Fitting a helical minibinder to a DUF3179 domain

The surface this binder covers is a largely hydrophobic patch on a DUF3179 domain-containing protein from Chloroflexota. A helix presents phenylalanine, alanine and valine side chains, neighboring strands add histidine, arginine and another phenylalanine, and loops contribute leucine, proline and valine.

Target sequence: MFRGKLDDRLPPVERVVGLNIGDTAVAYPFTLFESITVINDSIADTDIVIFYAPDTLSAFLGEFASDSPAVGSTGVYDPNLDGRRLTFEAKGGSIVDEQTGSEWNIFGEATSGPLEGSVLSPIIHANHFWFAWRVFYPDTAVKRLGESAN

Starting sequence of the 71-residue minibinder: SPTEAEVSAFEDKIIDSYYAVKDRYEAAGRKITKAEREREIDALVEELGKEFPAFTEKERRKYARALLNHL

Co-folded model of the target and the binder:
């Protein structure tokens, strides 16, 4: 069926952060990311955190954009450190964990505060256009703004 | 298996083709037909095969269709 080739849950050239954990695929559309953004979540009982910084803020967080200026930088990490789950927030152009108030860069490294020098374990993620992600993972879930905004 | 850089370049090539085709038909003042779209997909699949040997013909076609079917 010709319609079965079009998955129009998102525009085909929409960018997504794609995660596949334990055979559960989830796409986080870039409409979730406007400024420096943090998403604390769980997929298939695996805790995750997504850091996003636009290209201008990525330079301030110690990362240079290597791509088109229309996109920012992303990092996905295991938020568990030393036996406890951290939760993060975007605060005044920084990424801060709520437990200690330490500041973190887009690479998952604590740059100041009580946890300075700590490094979160990265989780493999992919930045794709929607058209490509859905070819890899046709059964992918899409994270919606209503679910993130709770 | 293709590297992340190869996947990125592969996707960018498909996007470039999508906009080039879209712009061409818009400049001509008409909509692309289904037959014309299939020919553009076939041409892109052949072109991708020259540059991206890490992707099979079946894969190239799936990705090309995934975007160009929006024309």
């Amino acid at each position: 069926m010709f319609r079965g080739k079009l998955d129009d849950r998102l525009p085909p050239v929409e960018r997504v952060v794609g995660l596949n954990i334990g055979d559960t695929a989830v796409a986080y559309p870039f409409t979730l990311f406007e400024s420096i953004t943090v998403i604390n979540d769980s997929i298939a009982d695996t805790d995750i955190v997504i850091f996003y910084a636009p290209d201008t803020l990525s330079a301030f967080l110690g990362e240079f954009a290597s791509d088109s200026p229309a996109v920012g930088s992303t990092g996905v990490y295991d938020p568990n450190l030393d036996g406890r789950r951290l939760t993060f927030e975007a605060k005044g152009g920084s990424i801060v964990d709520e437990q200690t108030g330490s500041e973190w860069n887009i690479f998952g490294e604590a740059t100041s505060g009580p946890l300075e020098g700590s490094v979160l374990s990265p989780i493999i993620h992919a930045n794709h256009f929607w058209f490509a992600w859905r070819v890899f993972y046709p059964d992918t879930a899409v994270k919606r703004l209503g679910e993130s905004a709770n | 298996s293709p590297t992340e850089a190869e996947v990125s370049a592969f996707e960018d090539k498909i996007i470039d083709s999508y906009y080039a085709v879209k712009d061409r038909y818009e400049a001509a003042g008409r909509k692309i037909t289904k037959a014309e779209r299939e020919r553009e997909i076939d041409a892109l699949v052949e072109e991708l095969g020259k540059e991206f040997p890490a992707f099979t013909e079946k894969e190239r076609r799936k990705y090309a269709r995934a975007l160009l079917n929006h024309l």

The binder meets the patch with helices 1 and 3. All structures and binding effects described here are inferred by computation, and none is measured. Each trial makes a mutation in the best design so far, called the template, and is judged against it.

1. Binder K62, on helix 3, rests against target V135. If the template acquires K62→Y, which way does binding move? Downward, most likely, so the template keeps its lysine. The variant has no reliable modelled placement, which leaves its contacts unknown. A flexible lysine may lie along the valine in a way that a rigid aromatic ring cannot.

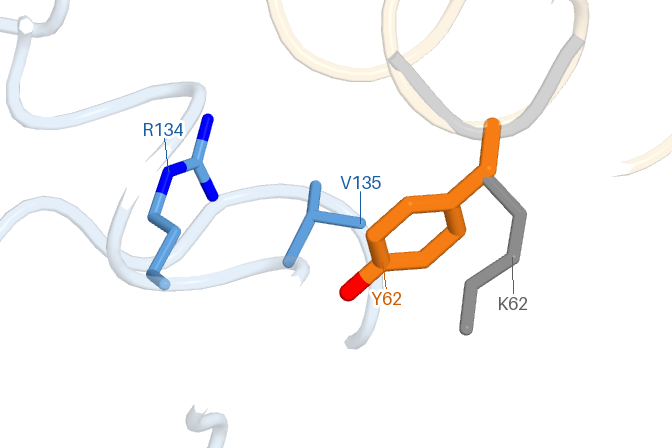
K62→Y laid onto the template's pose near target R134 and V135, with the old side chain gray, the new one orange and target residues blue. Only one of the repeated predictions is pictured each time, with dashes for its possible hydrogen bonds; only those that persist from model to model count as bonds in the text.

2. Binder D12, on helix 1, only grazes target F129. Is the D12→E variant a stronger binder than the template? Yes, it is predicted to be stronger, and it becomes the template. E12 forms a salt bridge with target R15 and lies against F129. The extra methylene plausibly carries the negative charge within reach of the arginine while offering more surface to the ring.

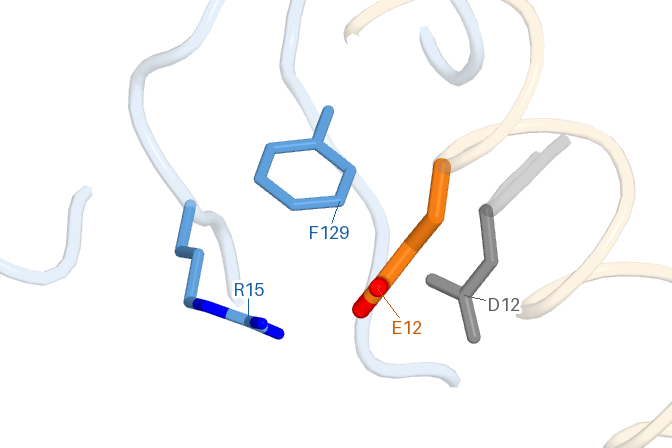
D12→E beside target R15 and F129.

3. Binder I15, on helix 1, sits among target V13, F129 and F131. Should we expect I15→W to keep, gain or lose binding? It is likely to lose a great deal, and I15 stays. No dependable complex emerges. Tryptophan is hydrophobic like these neighbors, but its double ring is probably too large for the space between them.

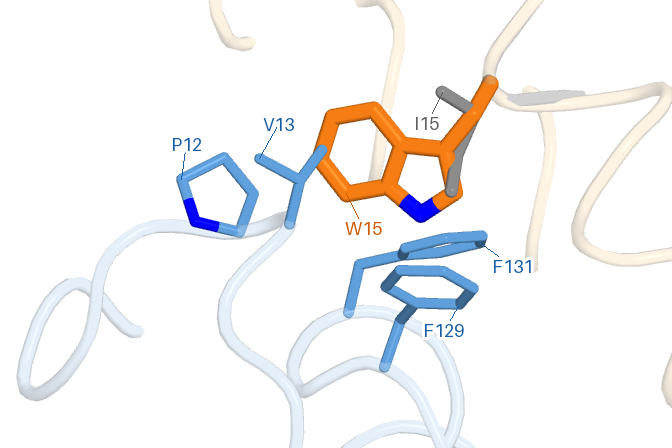
I15→W laid onto the template's pose near target P12, V13, F129 and F131.

4. Binder L67, on helix 3, contacts target P12 and F131. What does L67→V do to target engagement? It probably weakens it sharply, so the leucine remains. The variant cannot be placed on the target with confidence. Valine is shorter and less favorable in a helix, and this template may depend on leucine's reach to seat helix 3.

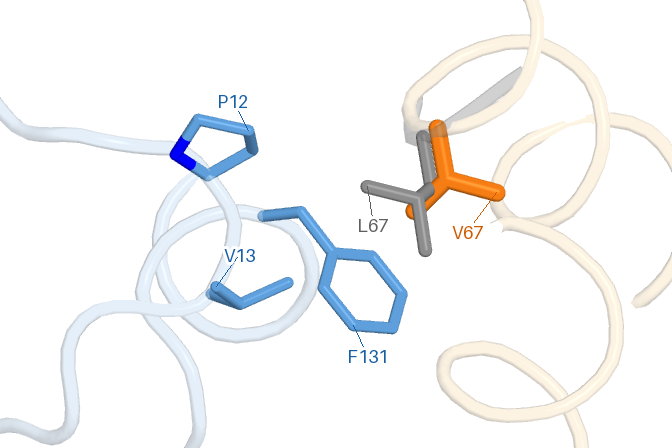
L67→V laid onto the template's pose near target P12, V13 and F131.

5. Binder H70, near the end of helix 3, leans on target loop residues L6 and P12. Suppose the template takes on H70→F: where does binding go? Probably nowhere, and the template is unchanged. F70 touches the same residues, suggesting that either flat ring can cover them. Elsewhere, a hydrogen bond from the backbone of binder A66 to target R134 disappears, with no evident net cost.

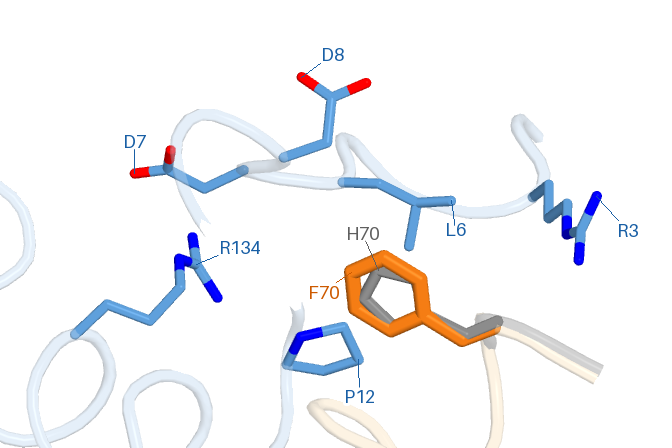
H70→F with nearby target residues, including L6, P12 and R134.

6. Binder A66, on helix 3, lies against target F131, and its backbone hydrogen-bonds to target R134. Does A66→R make a stronger binder than the template? No, the prediction is far weaker binding, and alanine stays. No trustworthy bound arrangement is found. The likely difficulty is that a long, positively charged side chain must fit where a methyl group sat, next to a hydrophobic ring and another arginine.

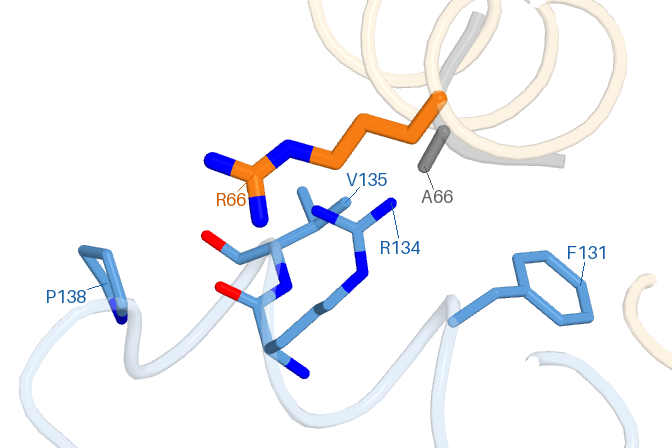
A66→R laid onto the template's pose near target F131, R134, V135 and P138.

7. Binder I15 still nestles against target V13, F129 and F131. Is I15→V expected to keep, gain or lose binding? It is likely to gain substantially, and this variant becomes the template. V15 retains the same partners despite being one carbon smaller, and binder L67 now reaches target V13 as well. Taken with the tryptophan result, this suggests a cramped site where a smaller hydrophobic side chain lets the helices settle more closely onto the target.

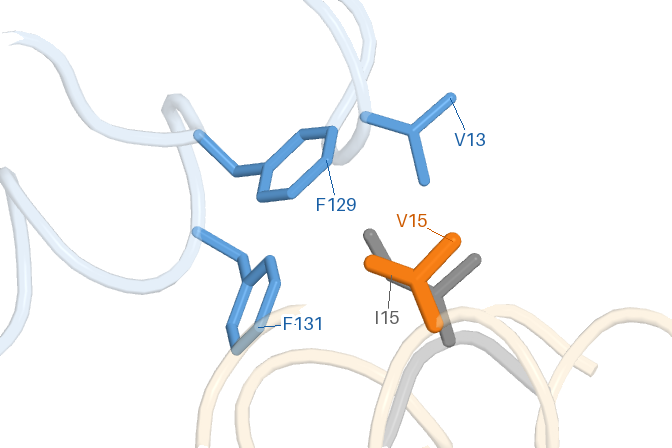
I15→V among target V13, F129 and F131.

8. Binder Y19, further along helix 1, makes only glancing contact with target V13. What follows for engagement from Y19→F? Probably no change, so tyrosine stays. F19 sits more fully against V13, but a closer contact in a model need not bring an overall advantage. The hydroxyl seems to matter little here.

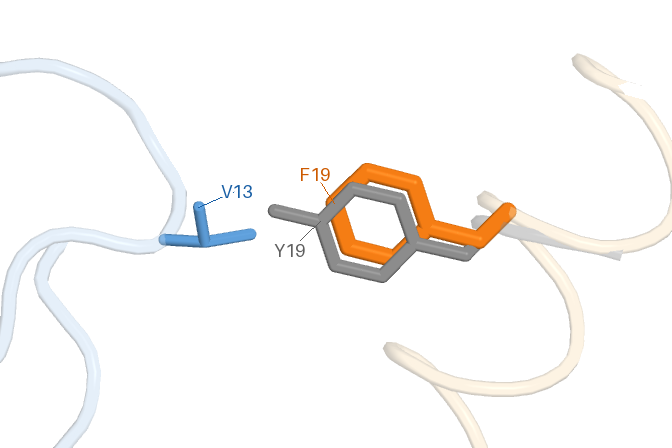
Y19→F beside target V13.

9. Binder V7, early in helix 1, just brushes target H128. With V7→L in the template, which direction would binding take? Most likely it stays flat, and valine is retained. The longer leucine does rest on H128, but this contact may be too peripheral to add much.

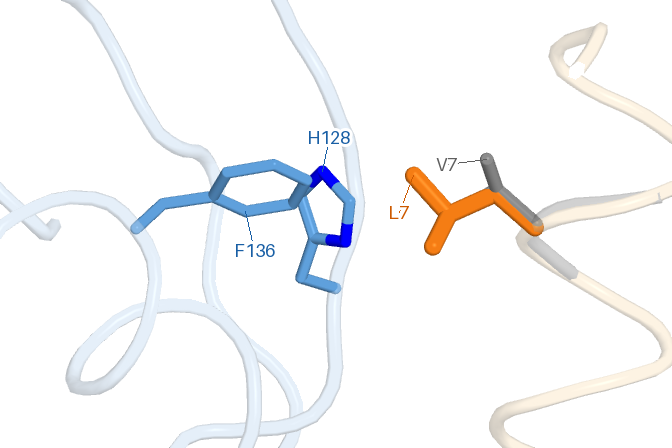
V7→L near target H128 and F136, with the old binder laid onto the new pose.

10. Binder Y63, on helix 3, meets A132 and V135 on the target's helix. Is the Y63→F variant stronger than the template? Yes, it is predicted to bind more strongly, and it takes over as the template. F63 keeps those partners and adds target F136, which binder V7 now touches too. Removing the hydroxyl probably lets the ring sit in a nonpolar site without burying a polar group.

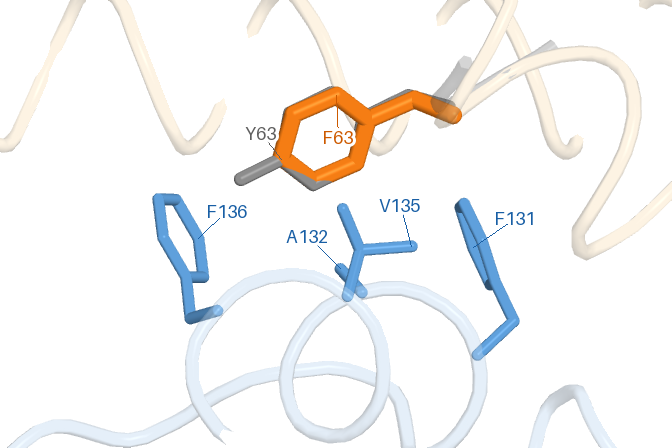
Y63→F among target F131, A132, V135 and F136.

11. Binder I14, on helix 1, presses on target F131. Would you expect I14→G to keep, gain or lose binding? A large loss is likely, and isoleucine stays. The modelling settles on no convincing complex. Glycine removes the side chain that covers F131 and also tends to destabilize helices, and this trial cannot separate those effects.

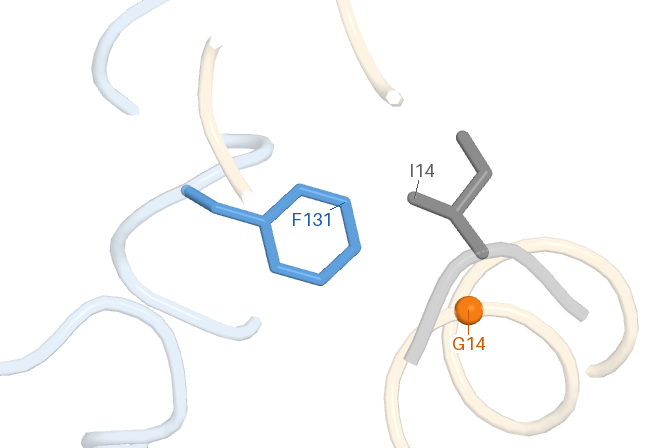
I14→G beside target F131.

12. Binder L67 now touches target P12, V13 and F131. How does L67→R affect engagement? It probably becomes much weaker, so the template holds. The variant's position on the target is uncertain. Arginine would bring a charge and extra length among nonpolar side chains, which offer little to replace the water around that charge.

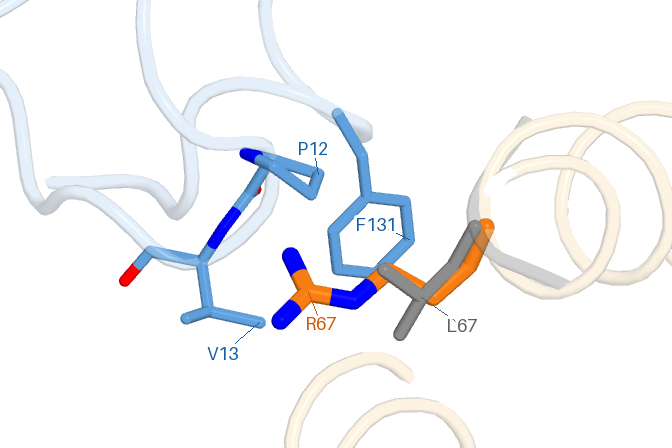
L67→R laid onto the template's pose near target P12, V13 and F131.

13. Binder E6, on helix 1, has no consistent contact with the target. If the template acquires E6→D, which way does binding shift? Probably neither way, and the mutation is not carried forward. D6 likewise finds no lasting partner. Shortening a side chain away from the interface while keeping its charge presumably changes little that the target encounters.

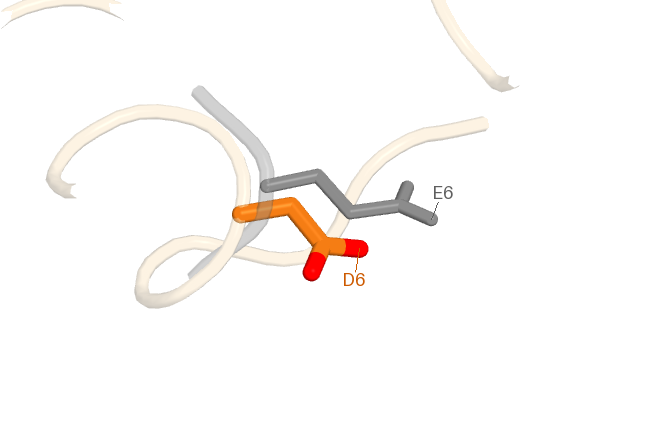
E6→D, with no target residue close enough to be drawn.

14. Binder E12 pairs with target R15 and lies against target F129. Does the reversal E12→D bind more strongly than the template? No, it is predicted to be about equivalent, and E12 stays. D12 loses the salt bridge and scarcely reaches F129, so the contacts do not explain the tie. Glutamate's advantage in trial 2 may matter less now that the template carries I15→V/Y63→F.

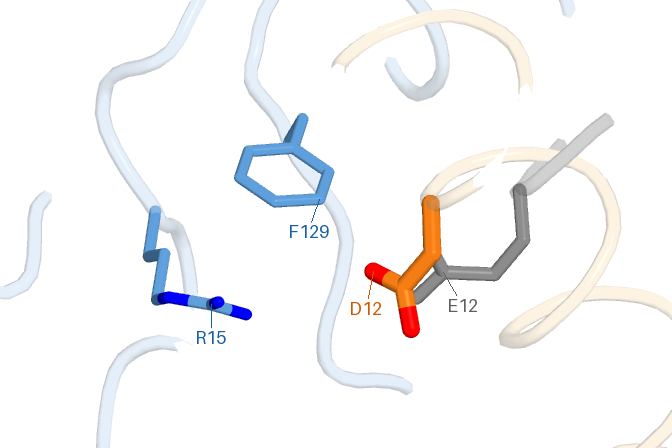
E12→D beside target R15 and F129.

15. Binder E11, on helix 1, hydrogen-bonds to target H128 and the backbone of target F129, and lies against both residues and A132. Is E11→D likely to keep, gain or lose binding? It is predicted to lose heavily, so glutamate remains. D11 still bonds to H128 and touches F129 and F131, but the backbone bond and the A132 contact are gone, and the binder shifts on the target. The charge is unchanged, which points to reach as the property this position needs.

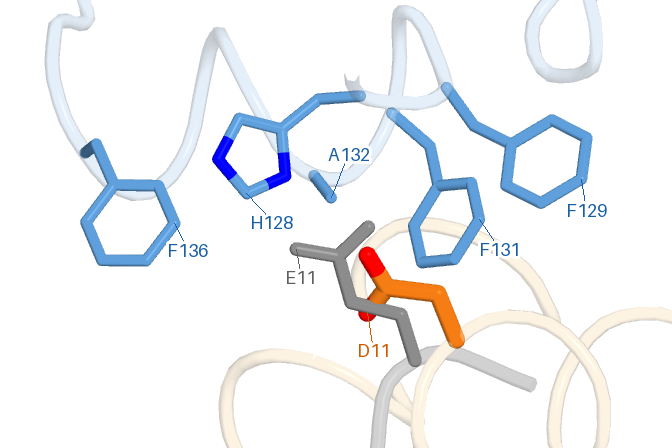
E11→D among target H128, F129, F131, A132 and F136.

16. Binder Y19 rests on target V13 in the present template, which includes F63. What does Y19→F mean for engagement in this setting? Probably no change, and tyrosine again stays. F19 keeps the V13 contact, while binder A66 loses touch with target F131. As in trial 8, either aromatic ring seems adequate.

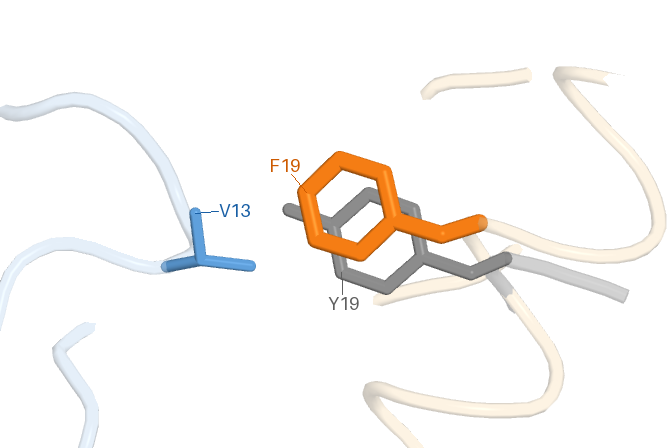
Y19→F next to target V13.

17. Binder L67 contacts target P12, V13 and F131 in a template that has acquired I15→V/Y63→F since trial 4. If L67→V is made here, which way does binding move? Most likely it stays level, and leucine is kept. V67 touches only F131, but binder Y18 now meets target P12 and V13, and binder E11 reaches F131. Y18 may cover what valine leaves exposed, which could explain why the earlier large loss does not recur. Neither intervening mutation can be credited alone for this tolerance.

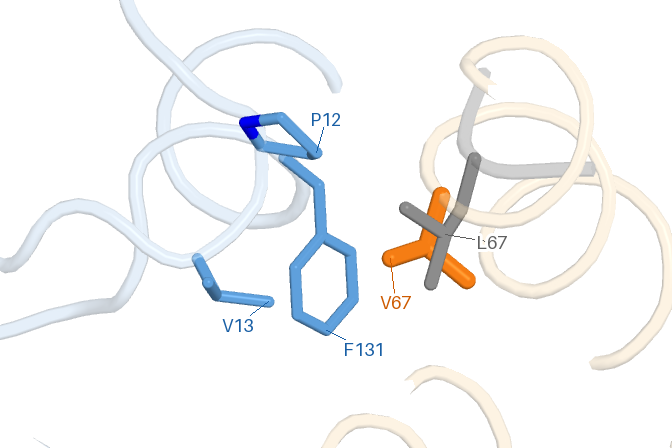
L67→V near target P12, V13 and F131.

The best design overall is the template from trial 10, carrying D12→E/I15→V/Y63→F. It is predicted to bind far better than the starting design, and its interface is modelled with confidence.

Final sequence: SPTEAEVSAFEEKIVDSYYAVKDRYEAAGRKITKAEREREIDALVEELGKEFPAFTEKERRKFARALLNHL

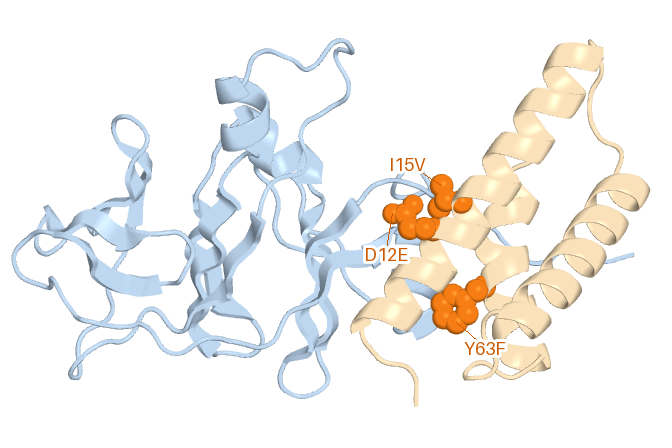
The whole final complex, with the target pale blue, the binder pale orange and the side chains that differ from the start as orange spheres.

The predictions favor a closely fitted hydrophobic face around target F131, built from binder positions 14, 15, 66 and 67. Position 14 does well with isoleucine and poorly with glycine. Position 15 prefers compact valine to isoleucine, and tryptophan fares far worse than either. Small alanine suits position 66, and leucine is the dependable choice at 67, where valine is tolerated in only one of the templates tried. Against target A132, V135 and F136, phenylalanine is favored over tyrosine at binder position 63, while neighboring position 62 does better with lysine than with tyrosine.

On the polar side, the predictions strongly favor glutamate at binder position 11, long enough to reach both target H128 and the backbone of F129. Glutamate at binder position 12 pairs with target R15, though its benefit depends on the rest of the design. Binder positions 6, 7, 19 and 70 accept the similar side chains tried there without a predicted gain. The changes to avoid are large or charged side chains in the hydrophobic center, loss of the side chain at position 14, and a shorter acid at position 11.